Nanobody design against a Moorena SCP domain-containing protein

Target, an SCP domain-containing protein from unclassified Moorena (possibly a single domain of it): MANNSAQSWANHLASNGIFKHSNTNNVGENLFVSYTTASSVDTATLANQAVTNWYEEVSDYDYANPGFSGKTGHFTQVVWKNSTQLGCGAAQGVKTIQGRQYNAFYVVCQYGPAGNVLGQFPNNVMKP

Starting nanobody, numbered sequentially along the chain, as is the target: EVQLVESGGGLVQAGGSLRLSCVASGIVIEYGVYAWYRQPPGNERDWVATIYPGGTRYADSVKGRFTVSRDNAKNTLYLQMNSLEPEDTATYYCWDKINRIWGQGTLVTVSS

Folding the sequences together gives this model.
């Protein structure tokens, strides 16, 4: 269920060379893109790259003053306790940036129920 | 092939400034996570600063003196180092956390 939606959006991003949220109702969504000359990236490696990118925001999260911030929103969705369903998709496209052609590797993950609900951060974003 | 190449190191007097560059090839830096580390002579490699899409972070020892930035048009990371002290003497490395790739390093020597 969630994998199909996330995969469809990843395919859409790759086909159109764009990087934006799907606006899918009632899910949280994290997006990742890597533009590289590498010809392929296996799925496990790409997933680790995406999670590493999103989780990096943990260093800016203030557990003593919990809440939403644009600087930490990917991290808080990743660890959101009540988001019990996860679907992810990955796709490869091509993108020309400043005259150079790159392979573009996309990851889309969608979380249900959606995280980042105001007022719920202390119960859903716990210290490791 | 992804590569990071640092430059801009050199000899500078205490109180001076220096800007280090890290040019990336084979990958676009815009959405990545990059850090500067430094290795003082005879010591372990220490974290200096991190830049990621959401912001920047600095080690306490460099806050207010160093600024990390990126120029996406040049696919280049910068470390602006101001108010340099002899304790800042080190080889400075740029690190791509996502791809786990180090640059070769550039030596900064701060003299009294």
């Amino acid at each position: 269920m969630a994998n199909n939606s996330a995969q469809s959006w990843a395919n859409h991003l790759a086909s159109n060379g764009i990087f934006k949220h799907s606006n899918t109702n009632n899910v949280g969504e994290n997006l990742f893109v890597s533009y590289t000359t590498a010809s392929s990236v296996d799925t496990a490696t790409l997933a680790n790259q995406a999670v590493t990118n999103w989780y990096e925001e943990v260093s800016d999260y203030d557990y003593a003053n919990p809440g939403f911030s644009g600087k930490t929103g990917h991290f808080t969705q990743v660890v959101w306790k009540n988001s019990t369903q996860l679907g992810c998709g990955a796709a490869q496209g091509v993108k020309t940036i400043q005259g150079r052609q790159y392979n573009a590797f996309y990851v889309v993950c969608q979380y249900g129920p959606a995280g980042n609900v105001l007022g719920q951060f202390p119960n859903n974003v716990m210290k490791p | 092939e992804v590569q990071l190449v640092e430059s801009g190191g050199g000899l500078v007097q205490a109180g001076g400034s220096l800007r280090l560059s890290c040019v990336a090839s084979g990958i676009v830096i815009e959405y990545g996570v990059y850090a500067w580390y430094r290795q003082p002579p005879g010591n372990e490699r220490d974290w200096v600063a991190t830049i990621y899409p959401g912001g920047t972070r600095y080690a306490d020892s460099v806050k207010g003196r160093f600024t990390v930035s990126r120029d996406n048009a040049k696919n280049t990371l910068y470390l602006q180092m101001n108010s340099l002290e002899p304790e800042d003497t080190a080889t400075y490395y740029c690190w791509d956390k996502i791809n786990r790739i180090w640059g070769q390093g550039t030596l900064v020597t701060v003299s009294s």

Every statement about binding came from a predicted interface, so structures and outcomes alike were computed, not measured.

Step 1. The pair p.Gly26Ser + p.Ile98Ser came out behind the starting design in the prediction. In CDR1, Ser26 kept backbone hydrogen bonds to target Thr36 and Thr37 and reached Thr37 with its hydroxyl. In CDR3, Ile98 had rested against target helix residues Gln49, Thr52 and Asn53, whereas Ser98 retained only Gln49. Either mutation could have been responsible, and the starting design remained the incumbent.

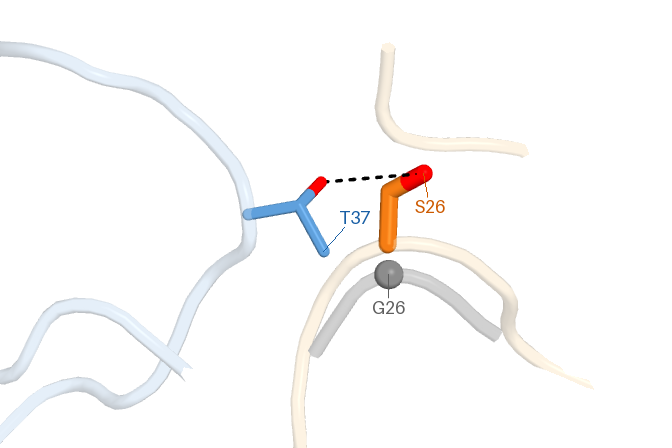
The p.Gly26Ser site beside target Thr37, with the old side chain in gray, the new one in orange and target residues in blue. Dashes in these pictures mark polar contacts in a single prediction; the text counts only contacts that most of the models share.

Step 2. The mutation p.Val28Pro was predicted to be tolerated, with no gain over the incumbent. Proline lacks an amide hydrogen, and this CDR1 position lost its main-chain hydrogen bond with target Tyr35. The ring still lay against target Tyr35 and Tyr102 and added Ile97, while binder Tyr31 traded several contacts for one with target Ile97. New packing may have offset the losses. Val28 stayed.

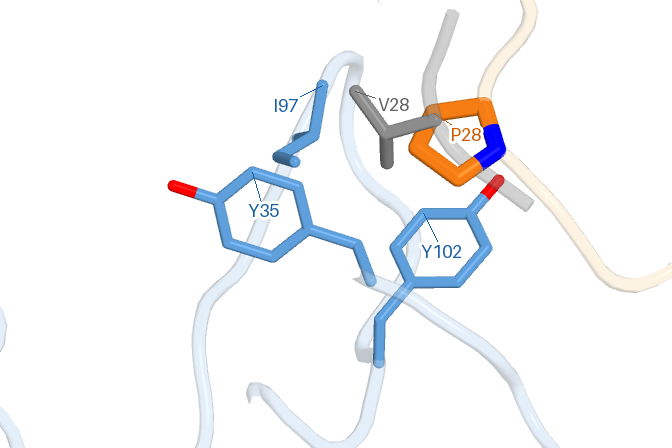
The p.Val28Pro site with target Tyr35, Ile97 and Tyr102.

Step 3. With p.Tyr31Met, the design came out level with the incumbent in the prediction. Methionine preserved this CDR1 position's contacts with target Phe19 and Val33 and its backbone hydrogen bond to target Asn53, but no longer reached Tyr35. A flexible hydrophobic side chain apparently served about as well as the aromatic ring. The mutation was not kept.

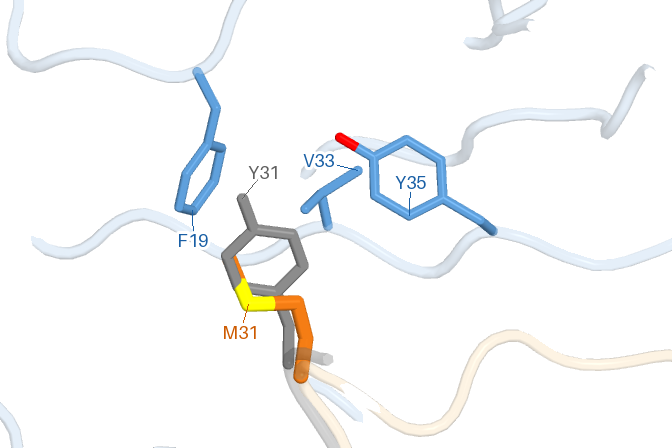
The p.Tyr31Met site with target Phe19, Val33 and Tyr35.

Step 4. The mutation p.Gly26Ile was strongly disfavored by the calculation and was discarded. The glycine backbone had hydrogen-bonded to target Thr36 and Thr37, but the variant could not be placed reliably on the target. With no new contacts to inspect, one could only infer that this site needed glycine's small size or backbone freedom.

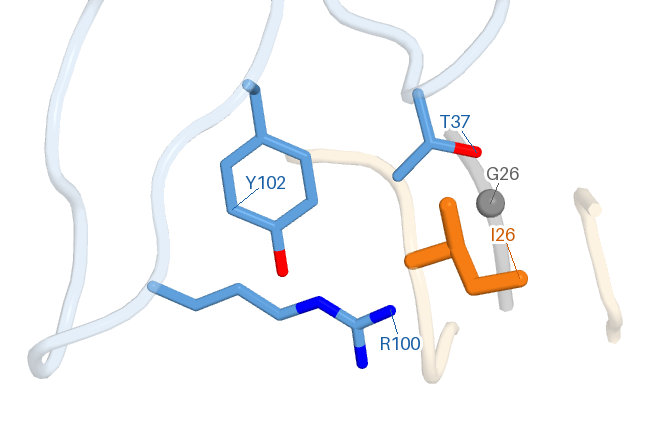
The p.Gly26Ile site with target Thr37, Arg100 and Tyr102.

Step 5. For p.Gly54Asn + p.Ile98Val, the predicted effect was neutral. In CDR2, Gly54 had only grazed target Lys71; Asn54 leaned against it and hydrogen-bonded to target Glu57 and the backbone of Gly70. The shorter Val98 held target Gln49 and Asn53 but let go of Thr52. A gain and a loss may have cancelled, or neither mattered much. The incumbent stood.

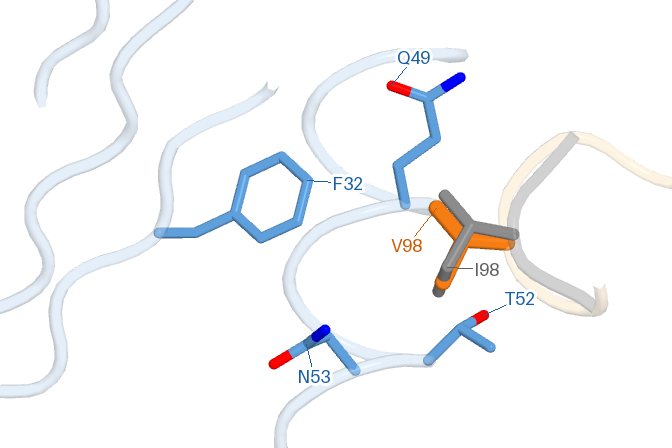
The p.Ile98Val site with target Phe32, Gln49, Thr52 and Asn53.

Step 6. The mutation p.Arg57Gly was predicted to be damaging and was dropped. This CDR2 arginine had formed a salt bridge with target Glu56 and had both touched and hydrogen-bonded to Ser59. Glycine made no lasting contact, and binder Ile98 also lost target Thr52. Removing a long, positive side chain from an acidic surface was the likely cost.

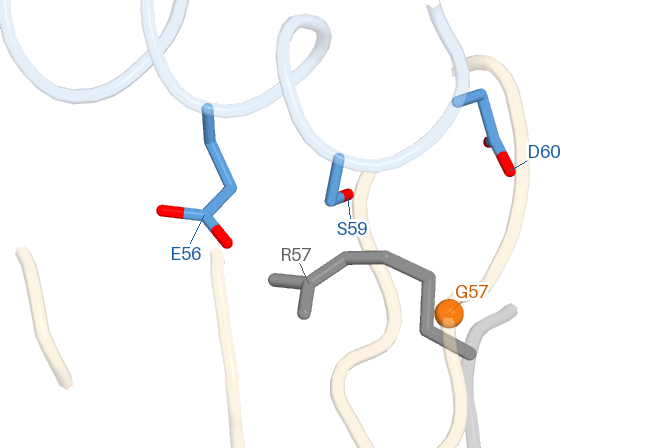
The p.Arg57Gly site with target Glu56, Ser59 and Asp60.

Step 7. With p.Ile98Tyr, the design fell far behind the incumbent in the prediction. Isoleucine had fitted against target Gln49, Thr52 and Asn53, whereas the tyrosine variant gave no trustworthy binding arrangement. The ring may have been too bulky for this face of the helix, though no contacts were available to confirm it. The incumbent was unchanged.

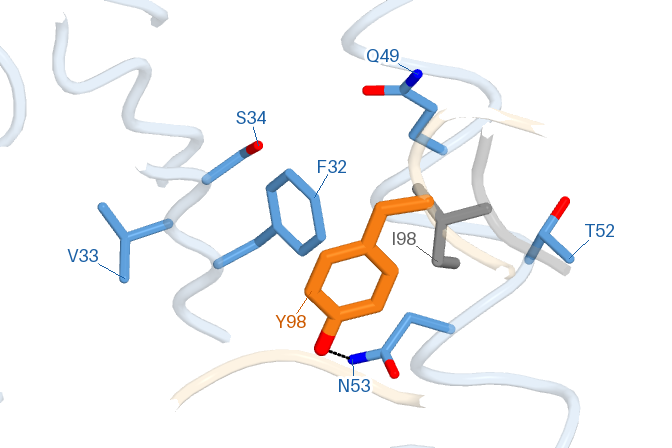
The p.Ile98Tyr site with target Phe32, Val33, Ser34, Gln49, Thr52 and Asn53.

Step 8. The mutation p.Val28Ile was neither favored nor disfavored by the calculation. Ile28 maintained the main-chain bond with target Tyr35 and the packing against Tyr35 and Tyr102, and it also reached target Ile97. Valine seemed already to cover enough of this hydrophobic patch, and it was retained.

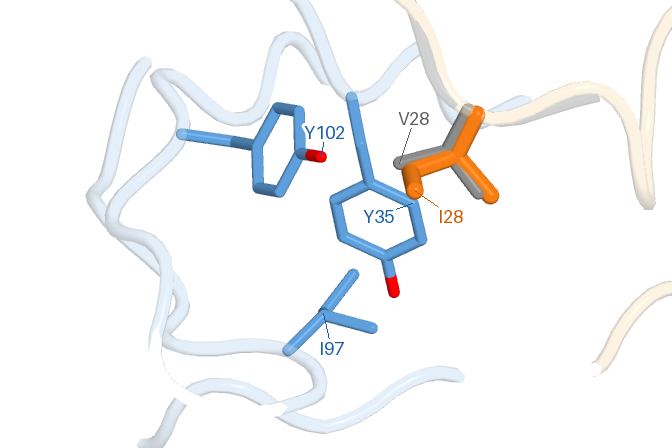
The p.Val28Ile site with target Tyr35, Ile97 and Tyr102.

Step 9. For p.Tyr31Pro, the predicted effect was negative. Pro31 touched only target Val33, giving up Phe19, Tyr35 and the backbone hydrogen bond to Asn53. Methionine had also lost target Tyr35 without penalty, so the cost more plausibly lay in the other lost contacts or in proline's constraint on the loop. Tyr31 stayed.

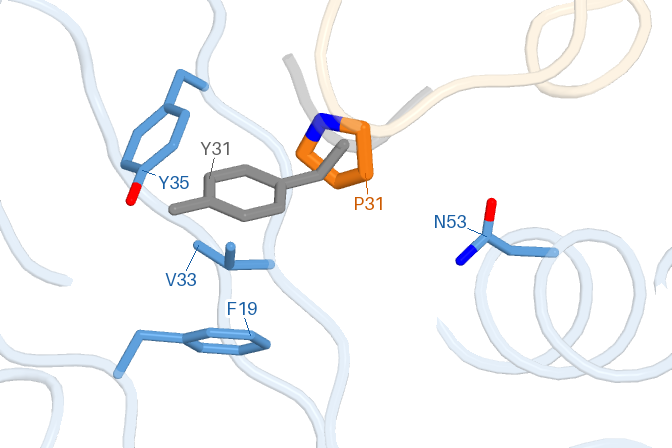
The p.Tyr31Pro site with target Phe19, Val33, Tyr35 and Asn53.

Step 10. The pair p.Pro53Thr + p.Thr56Asn was expected neither to help nor to hurt. Both CDR2 positions lay at the edge of the interface. Pro53 had brushed target Asn53 and Thr53 found no consistent partner, while position 56 only skimmed target Asp60 before and after. Little was gained or lost, and neither mutation was carried forward.

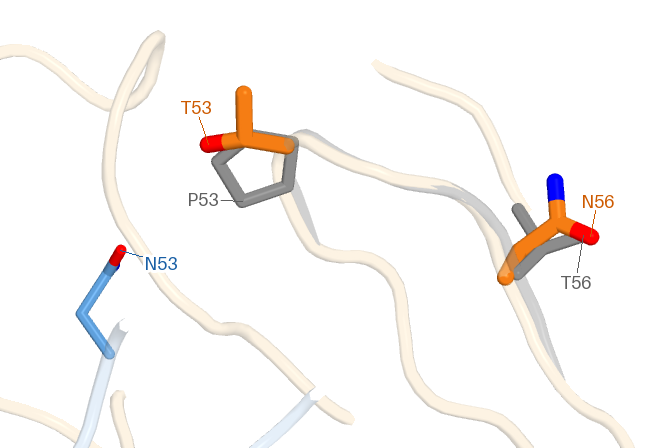
The p.Pro53Thr + p.Thr56Asn sites with target Asn53.

Step 11. The pair p.Val33Arg + p.Ile98Asn came out ahead in the prediction and became the incumbent. In CDR1, binder Val33 had contacted target Asn53 and Glu56; Arg33 lay against Glu56 alone, without a salt bridge. Asn98 stayed against target Gln49 and exchanged isoleucine's other packing for hydrogen bonds, from its backbone to Gln49 and from its side chain to target Asn53. Elsewhere, binder Ile27 gained target Thr36 and binder Tyr52 left target Glu56. Polar side chains plausibly suited this polar, acidic helix, but neither mutation was tested alone.

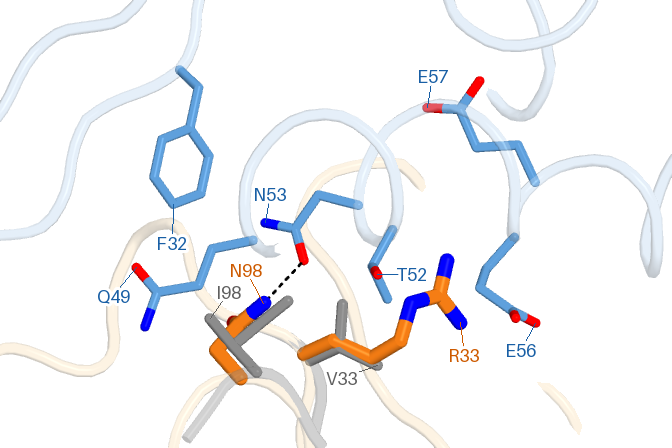
The p.Val33Arg + p.Ile98Asn sites with target Phe32, Gln49, Thr52, Asn53, Glu56 and Glu57.

Step 12. The mutation p.Lys97Arg was predicted to be advantageous and joined the incumbent. Lys97, in CDR3, had formed a salt bridge with target Glu56 in the starting design, but after step 11 it touched only Thr52. Arg97 contacted both and restored the bridge. Binder Arg33 also gained a salt bridge with Glu56 and a hydrogen bond to its backbone. Arginine's longer reach and broad charged group probably helped organize the pairing around this glutamate.

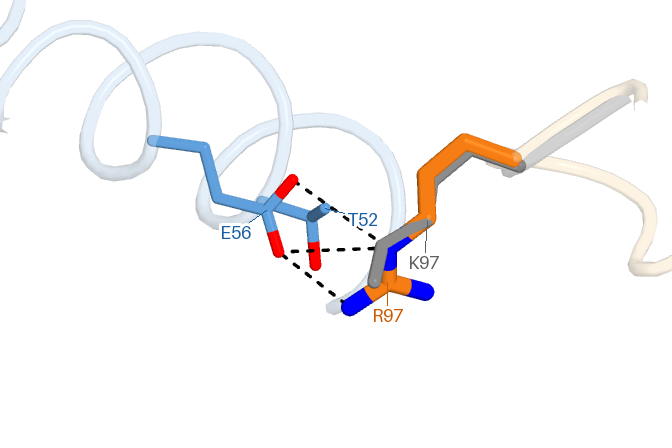
The p.Lys97Arg site with target Thr52 and Glu56.

Step 13. Together, p.Val28Leu + p.Arg57Ser were predicted to be tolerated but no better, and were not adopted. Leu28 reproduced valine's contacts. In this incumbent, Arg57 lay against target Ser59 and formed a salt bridge with Asp60, which Ser57 scarcely reached. The contacts did not explain why that loss was harmless here, unlike in step 6. Possibly Arg33 and Arg97 had made the charge at binder position 57 less important.

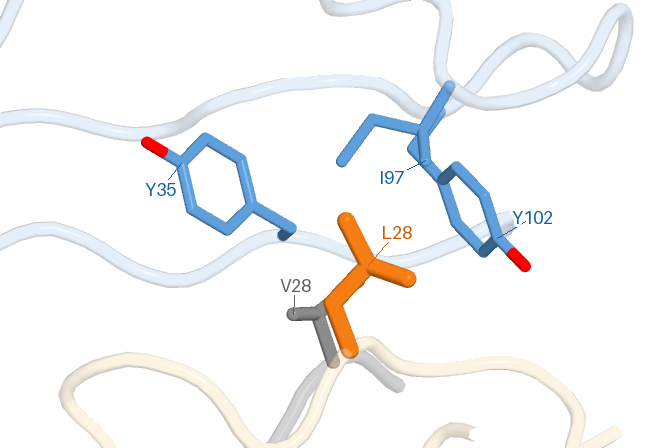
The p.Val28Leu site with target Tyr35, Ile97 and Tyr102.

Step 14. The mutation p.Tyr52Asn was expected to hurt greatly and was rejected. The CDR2 tyrosine had rested against target Glu57 and Lys71 while hydrogen-bonding to Asp60 and the Lys71 backbone. Asn52 sustained none of this. Binder Arg33 also lost its salt bridge, and binder Thr56 its backbone bond to target Lys71, despite new contacts elsewhere with target Gln49 and Asn53. Asparagine was probably too short to span the helix and neighboring loop.

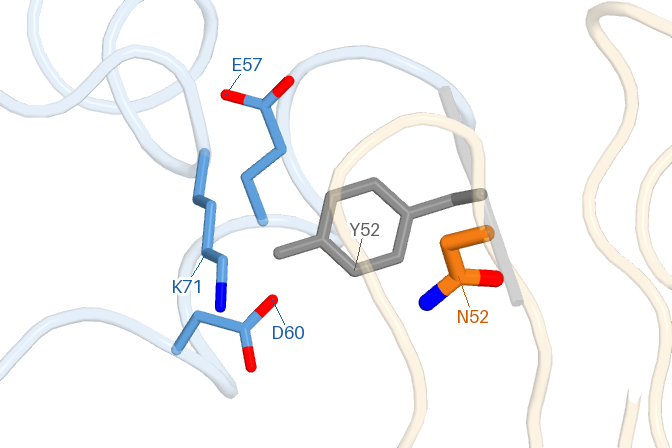
The p.Tyr52Asn site with target Glu57, Asp60 and Lys71.

Step 15. For p.Gly55Leu + p.Arg57Gln, the predicted effect was strongly negative, and the incumbent stood. Gly55 had made only glancing contact with target Lys71, and Arg57 had engaged target Ser59 and Asp60. The variant had no dependable placement. Because serine had been tolerated at position 57, suspicion fell on leucine crowding or distorting the CDR2 turn, although the pair could not be separated.

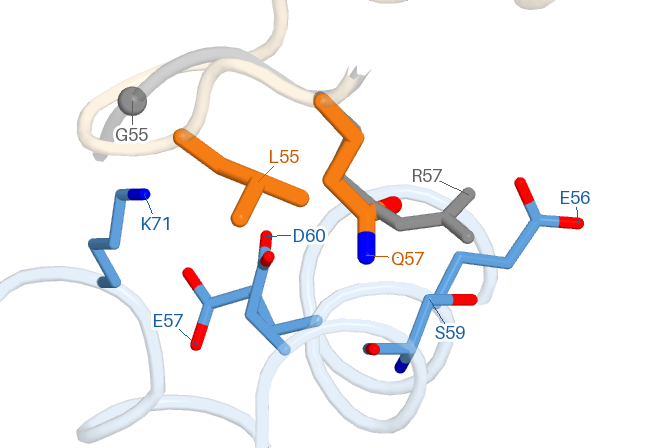
The p.Gly55Leu + p.Arg57Gln variant laid onto the earlier design's pose, with target Glu56, Glu57, Ser59, Asp60 and Lys71.

Step 16. With p.Gly26Gln, the design came out far behind in the prediction, and glycine was kept. Gln26 preserved the backbone bonds to target Thr36 and Thr37 and added packing and a side-chain hydrogen bond at Thr37, while binder Ile27 lost target Thr36. These contacts did not account for so large a drop. As in step 4, a need for glycine's backbone freedom was a reasonable inference.

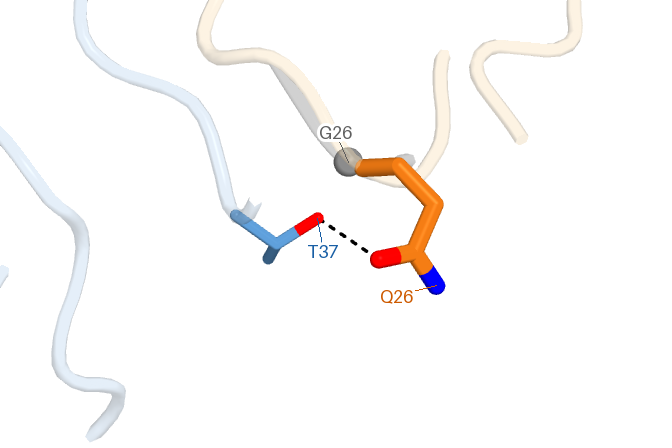
The p.Gly26Gln site with target Thr37.

The best design was the incumbent from step 12, carrying p.Val33Arg + p.Lys97Arg + p.Ile98Asn. It came out far ahead of the start in the prediction, with a confidently modelled interface.

Final nanobody: EVQLVESGGGLVQAGGSLRLSCVASGIVIEYGRYAWYRQPPGNERDWVATIYPGGTRYADSVKGRFTVSRDNAKNTLYLQMNSLEPEDTATYYCWDRNNRIWGQGTLVTVSS

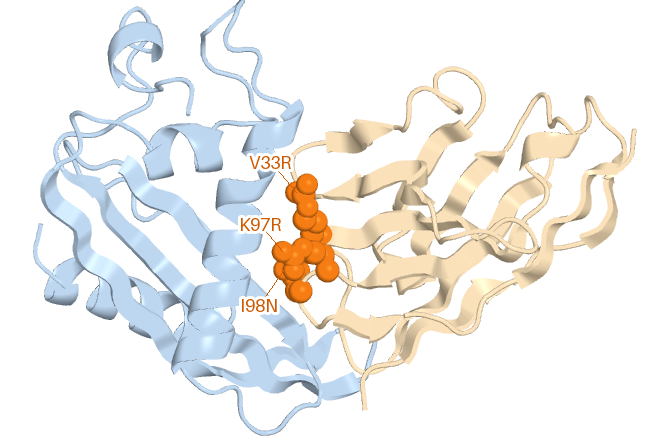
The whole final complex, with the target in pale blue, the binder in pale orange and side chains that differ from the start as orange spheres.

The predictions favored a binder that engaged both the target's strand region and its acidic helix. On the strand side, CDR1 made backbone bonds to target Tyr35, Thr36 and Thr37, with glycine preferred at binder position 26. Binder position 28 accepted each nonpolar residue tried against target Tyr35, Ile97 and Tyr102. Binder position 31 did best with tyrosine or methionine, long enough to reach target Phe19 and Val33.

On the helix side, the favored combination was binder Arg33 and Arg97 around target Glu56, with a compact, hydrogen-bonding Asn98 facing target Gln49 and Asn53. Of those three mutations, only Arg97 was tested alone. Binder Tyr52 supplied a ring and hydroxyl that linked target Glu57, Asp60 and Lys71. Binder Arg57 mattered in the starting design but appeared more replaceable once the other arginines were present.

The calculations argued against replacing binder Gly26, placing proline at 31, shortening Tyr52, cutting Arg57 back to glycine, placing a bulky ring at 98, or combining Leu55 with Gln57. Added contacts alone, as with Ile28 or Gln26, did not ensure better predicted binding.